Fitting a nanobody to a DUF3892 domain

A surface that mixes charged and nonpolar groups poses a chemical problem: a binder must cover the greasy parts without stripping water from charges it cannot pair. The site on this target, a DUF3892 domain-containing protein from Clostridiaceae, was such a surface, made of a helix and the neighbouring strands and loops. All structures and binding effects described here came from calculation, not experiment.

The target sequence was: MKHTIVAVRKFHDGRIQSVKFKDGNVLDIDRAVDVAKAGLIDNVRVELDPTTGIEHLEPISPSGKHEKLQDFPVF

The starting nanobody was: QVQLQESGGGLVQPGGSLRLSCAASGSTSSILRTGWYRQDPGKGRELVALIYFNGNLKYAGSVKGRFTISRDNAKNTVYLEMSSLKPEDTAVYYCNAATRPTITDFYDFWGQGTQVTVSS

Residues are numbered sequentially along each chain, not by an antibody scheme. The target's helix presented Arg31, Asp34, Val35, Lys37 and Ala38. Its strands supplied Phe21, Asn25, Leu27 and Glu55, and its loops His3 and Leu40. Every replacement was made in the binder and compared with the baseline, the best design up to that point.

The first variant was R33L, in CDR1, where Arg33 packed against the target's Asp34 and formed a salt bridge with it. The replacement was predicted to be strongly deleterious, and no reliable binding pose emerged. Leucine cannot pair with a carboxylate, so the aspartate probably lost an important partner.

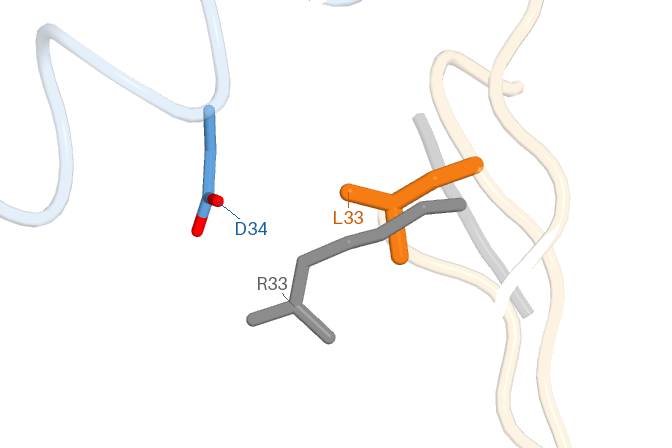
R33L beside the target's Asp34, with the old side chain in gray, the new one in orange and the target in blue. Throughout, dashed lines are the polar contacts of just the one model drawn; the discussion ignores those that don't recur across predictions.

N54W/F106H changed two loops. In CDR2, Asn54 hydrogen-bonded to the backbone of the target's Lys37 and Ala38, while in CDR3, Phe106 rested on the target's Arg31. This variant was much less likely to bind, by the model, and had no dependable pose. Tryptophan could hardly copy the small amide's bonding geometry, but the histidine may also have contributed.

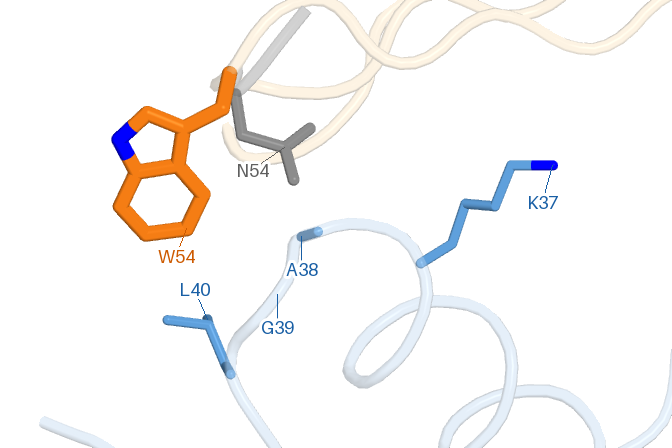
N54W near the target's Lys37, Ala38, Gly39 and Leu40, with the variant laid onto the earlier pose.

N54H/L57E replaced the same asparagine together with Leu57, whose backbone hydrogen-bonded to the target's Lys37. The pair was predicted to be highly deleterious, and the complex could not be placed with confidence. Histidine can form hydrogen bonds, but perhaps not from the positions that asparagine reached. The effect of the added negative charge could not be separated out.

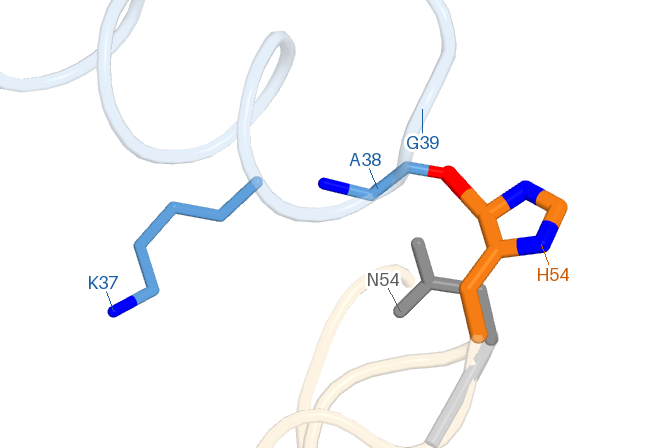
N54H near the target's Lys37, Ala38 and Gly39.

In N56F/F106L, the residues replaced were Asn56, which lay against the target's Lys37 and bonded to its backbone, and Phe106, on the target's Arg31. Binding was far less likely, by the model, with no trustworthy pose. Phenylalanine lacks asparagine's polar group and leucine lacks a flat ring, so either loss could have mattered.

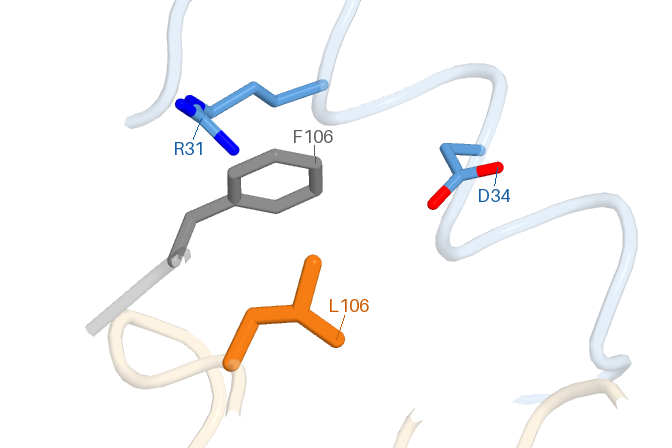
F106L near the target's Arg31 and Asp34.

A98L/T104F enlarged two CDR3 residues. Ala98 had no consistent contact with the target, and Thr104 touched its Asn25. The combination was predicted to be beneficial and became the baseline. Leu98 now reached the target's Asp34, and Phe104 spread over its Phe21, Asn25 and Leu27, while the binder's Ile103 gave up contact with Phe21 and Asn25. Added nonpolar packing was a plausible reason, though neither replacement could be credited alone.

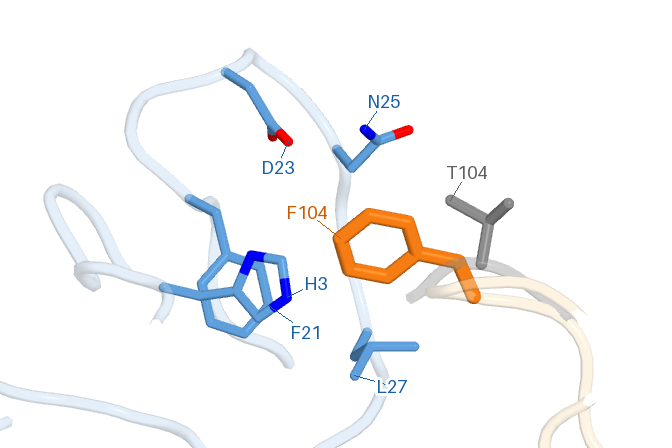
T104F among the target's His3, Phe21, Asp23, Asn25 and Leu27.

R33K kept the positive charge at a position that paired with the target's Asp34 and also sat close to the like charge of its Arg31. The variant was less likely to bind, by the model. Lysine retained the salt bridge and packing, but the backbone hydrogen bond from the binder's Leu57 to the target's Lys37 disappeared. Charge alone seemed insufficient, and arginine's longer reach and broad guanidinium group may have held the binder in better register.

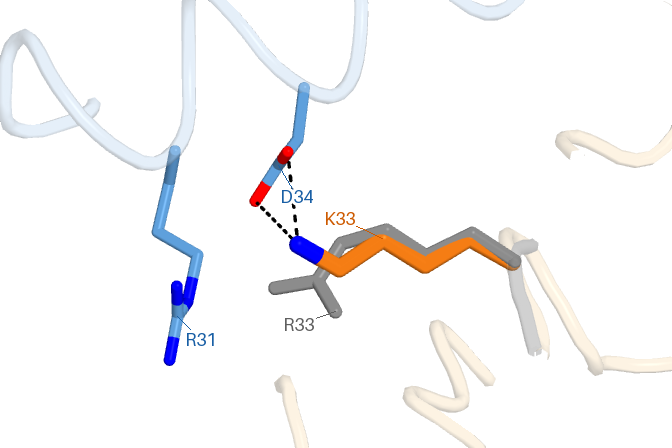
R33K near the target's Arg31 and Asp34.

R33P put proline in place of that arginine, the partner of the target's Asp34. The predicted effect was severely deleterious. The nanobody adopted a different pose, in which Pro33 made no lasting contact with the target. Proline removed the charge and may also have constrained the backbone unfavorably.

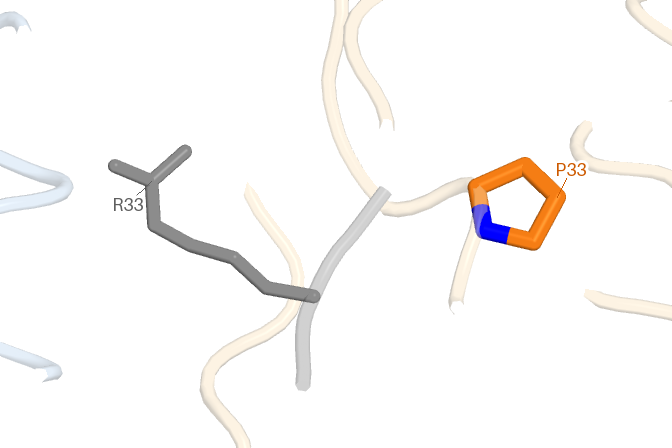
R33P with the old binder laid onto the new pose, where no target residue was close enough to draw.

K58Y/F104L altered Lys58, a CDR2 residue salt-bridged to the target's Glu55, and Phe104, which covered the target's Phe21, Asn25 and Leu27. Together they were predicted to be deleterious. Tyr58 only grazed the target's Lys37, and the binder's Leu57 lost its hydrogen bond. Leu104 touched just Asn25, which the binder's Ile103 also regained. The broken ion pair was a likely cost, although the packing had changed too.

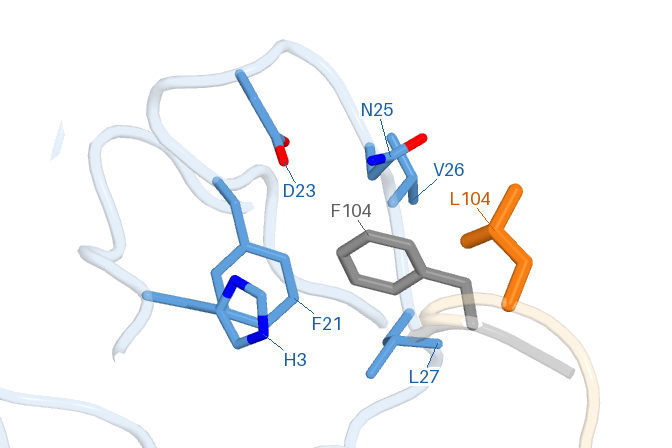
F104L among the target's His3, Phe21, Asp23, Asn25, Val26 and Leu27.

F53L/N54R changed adjacent CDR2 residues. In the baseline, Phe53 lay on the target's Ala38 and Leu40, and Asn54 bonded to the backbone of its Lys37 and Ala38. The variant was much less likely to bind, by the model, and yielded no credible pose. Every variant lacking Asn54 had now fared this way, which suggested that the short amide mattered, though it was never replaced alone.

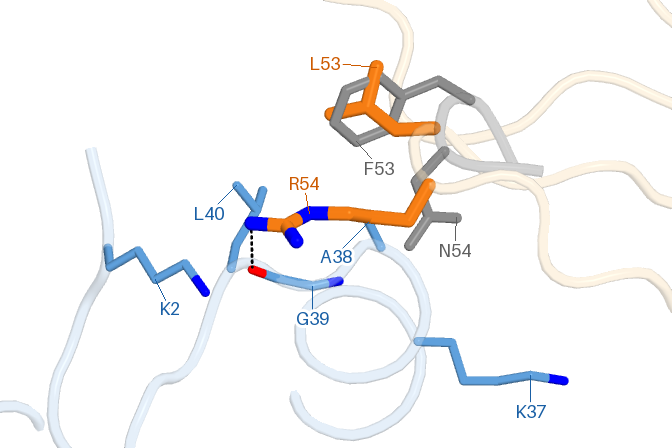
F53L/N54R near the target's Lys2, Lys37, Ala38, Gly39 and Leu40.

L98R placed a positive charge where leucine packed against the target's Asp34. It was predicted to be deleterious. Arg98 did form a salt bridge with Asp34, and the binder's Arg33 was no longer close to the target's Arg31, so the contacts did not readily explain the result. Possibly a further ion pair with an already paired aspartate could not repay the cost of shedding water.

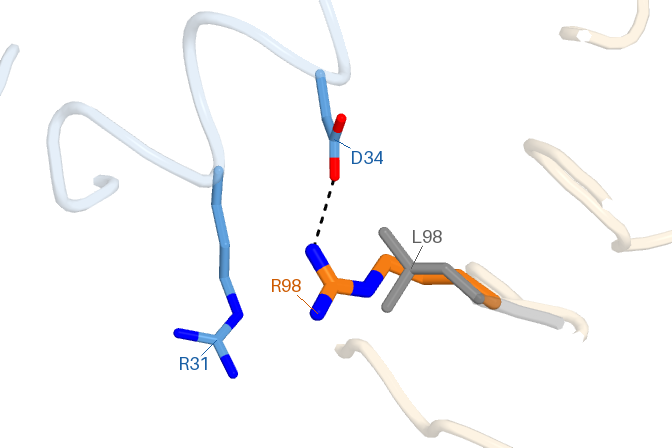
L98R near the target's Arg31 and Asp34.

R33M exchanged the arginine paired with the target's Asp34 for a long, flexible, neutral side chain. By the model, binding became far less likely, and no pose was convincing. Across the replacements at this position, keeping the charge had cost less than removing it, which pointed to the salt bridge as arginine's main contribution.

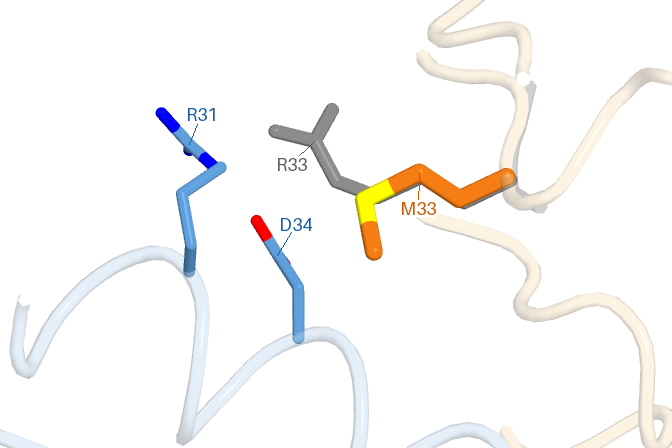
R33M near the target's Arg31 and Asp34, with the variant laid onto the earlier pose.

F53W/F106D replaced Phe53, on the target's Ala38 and Leu40, and Phe106, which in this baseline covered the target's Leu27, Arg31 and Val35. The prediction was strongly deleterious, with no well-defined complex. Aspartate might have paired with Arg31, but it would have been a poor neighbour for leucine and valine. The bulky tryptophan could also have crowded the interface.

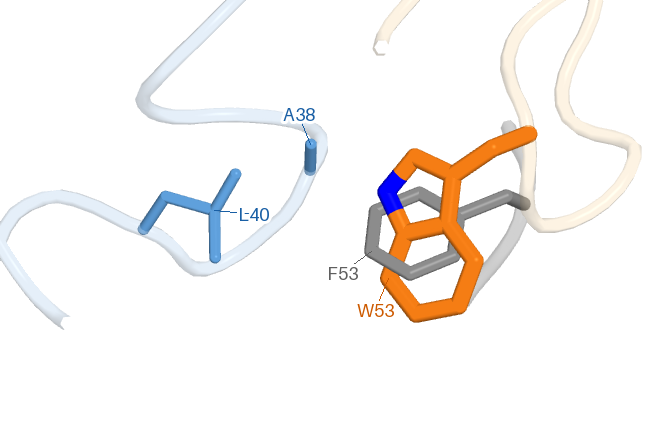
F53W near the target's Ala38 and Leu40.

F106Y added only a hydroxyl to the ring lying on the target's Leu27, Arg31 and Val35. This variant was less likely to bind, by the model. Tyr106 hydrogen-bonded to Arg31 and still packed on it, but left Leu27 and Val35. The binder's Leu32 and Leu98 also came away from the target's Asp34, and Leu57 lost its backbone bond. Satisfying the hydroxyl apparently cost more in packing than the new bond returned.

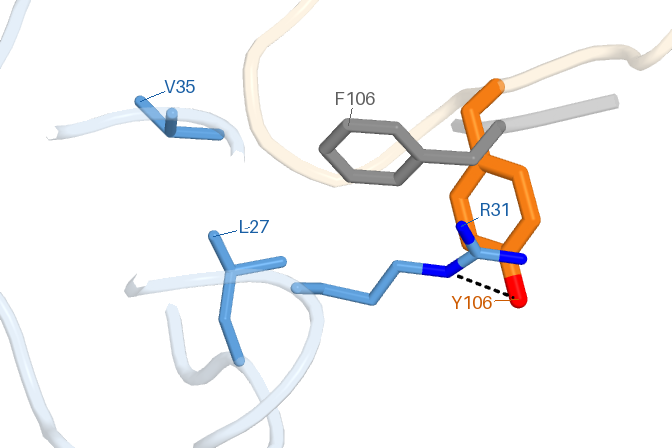
F106Y near the target's Leu27, Arg31 and Val35.

F53V/I103V shortened Phe53, on the target's Ala38 and Leu40, and Ile103, on the target's His3. The pair was predicted to be beneficial and was carried forward as the baseline. Val53 merely brushed Ala38, and Val103 scarcely reached His3. These sparser contacts did not explain the gain, and the two effects could not be separated, but the large ring at position 53 was evidently dispensable.

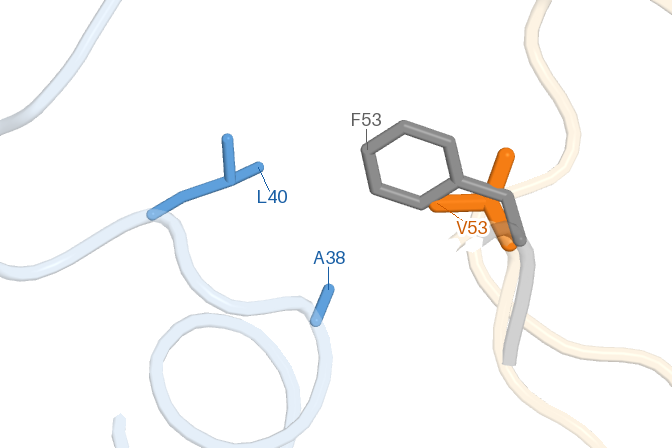
F53V near the target's Ala38 and Leu40.

L98E introduced an acid where leucine now packed on both Arg31 and Asp34 of the target. The model rated it less likely to bind. Glu98 sat close to the like charge of Asp34, and the binder's Phe106 lost the target's Leu27 and Val35. The binder's Arg100 gained contact with Val35 but approached the positive Arg31, while Val103 settled on the target's His3. Repulsion probably contributed, and since both charges had fared worse than leucine, the position seemed to suit neutral packing.

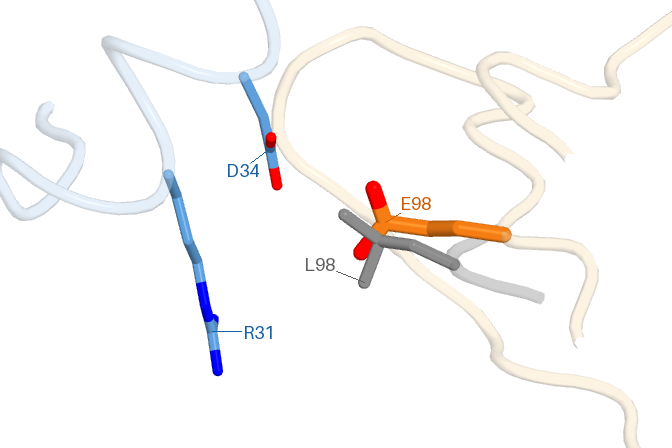
L98E near the target's Arg31 and Asp34.

K58Y, on its own this time, replaced the lysine paired with the target's Glu55. It was predicted to be strongly deleterious. Tyr58 again made only glancing contact with the target's Lys37, and Leu57 again lost its backbone hydrogen bond. A new salt bridge between the binder's Asp108 and the target's Arg31 did not compensate. Lys58 therefore appeared to secure this edge of CDR2.

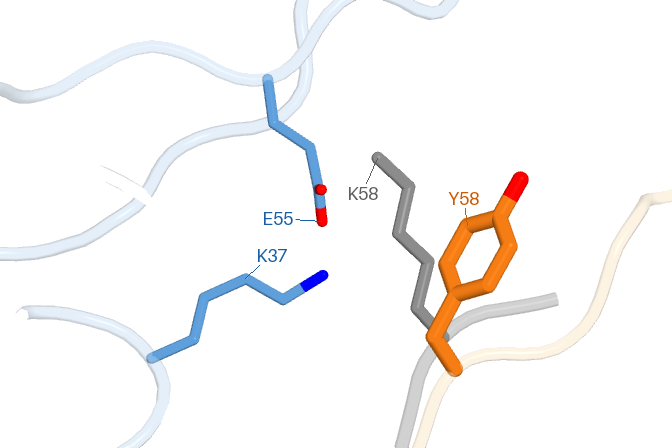
K58Y near the target's Lys37 and Glu55.

Y52V/F104D removed two aromatic rings. Tyr52 hydrogen-bonded to the target's Asp34 and packed along its Asp34, Lys37 and Ala38, while Phe104 covered the target's His3, Phe21, Asn25 and Leu27. The variant was far less likely to bind, by the model, and its pose was unresolved. Valine could not supply the tyrosine's hydrogen bond, and aspartate brought charge to a partly nonpolar patch, so either could have been responsible.

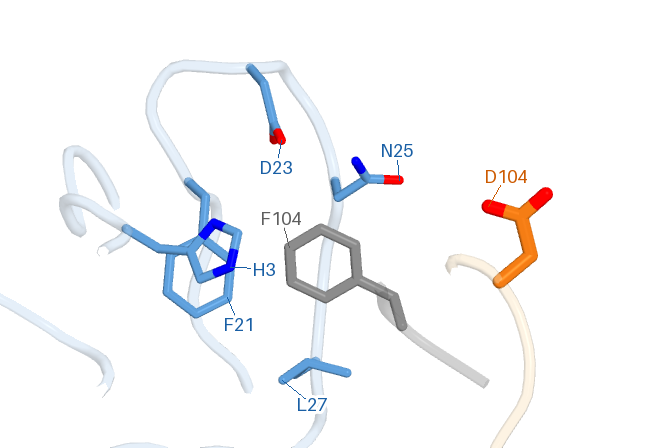
F104D near the target's His3, Phe21, Asp23, Asn25 and Leu27, with the variant laid onto the earlier pose.

F104V put a small, branched side chain in place of the ring on the target's His3, Phe21, Asn25 and Leu27. The replacement was predicted to be beneficial and became the baseline. Val104 kept Asn25 and Leu27, the binder's Val103 took up His3 and Phe21, and its Arg100 packed on the target's Val35. The smaller residue probably let CDR3 settle so that its neighbours shared the surface.

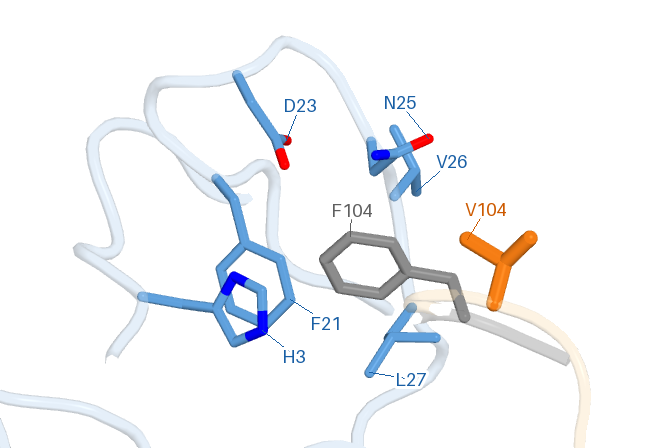
F104V among the target's His3, Phe21, Asp23, Asn25, Val26 and Leu27.

That variant was the best overall. It differed from the start by F53V/A98L/I103V/T104V, had a confidently predicted interface and was far more likely to bind, by the model.

Its sequence was: QVQLQESGGGLVQPGGSLRLSCAASGSTSSILRTGWYRQDPGKGRELVALIYVNGNLKYAGSVKGRFTISRDNAKNTVYLEMSSLKPEDTAVYYCNALTRPTVVDFYDFWGQGTQVTVSS

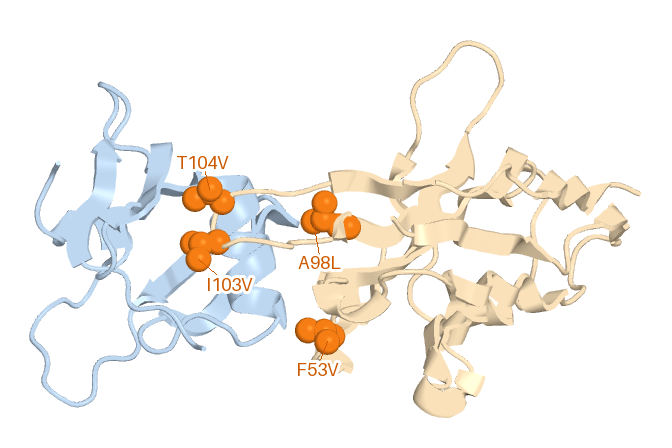
The final complex, with the target in pale blue, the binder in pale orange and the side chains that differ from the start as orange spheres.

The predictions favored a binder that met the target's helix with precise polar partners. Arg33 paired with the target's Asp34, supported by a hydrogen bond from Tyr52 and packing from Leu32. Asn54 and Asn56 bonded to the target's backbone around Lys37 and Ala38, Leu57 bonded to Lys37 through its own backbone, and Lys58 paired with the target's Glu55. The evidence was firmest for Arg33 and Lys58, because the tyrosine and asparagines were changed only alongside other residues.

In CDR3, the predictions favored closely fitted nonpolar side chains: Leu98 against the target's Arg31 and Asp34, Phe106 across its Leu27, Arg31 and Val35, and compact valines at 103 and 104 over its His3, Phe21, Asn25 and Leu27. Valine also sufficed at the binder's position 53. The changes to avoid were loss of the positive charges at 33 and 58, a charge of either sign at 98, a hydroxyl on the ring at 106 and, less certainly, acids at 104 or 106 and bulky substitutes for the CDR2 asparagines.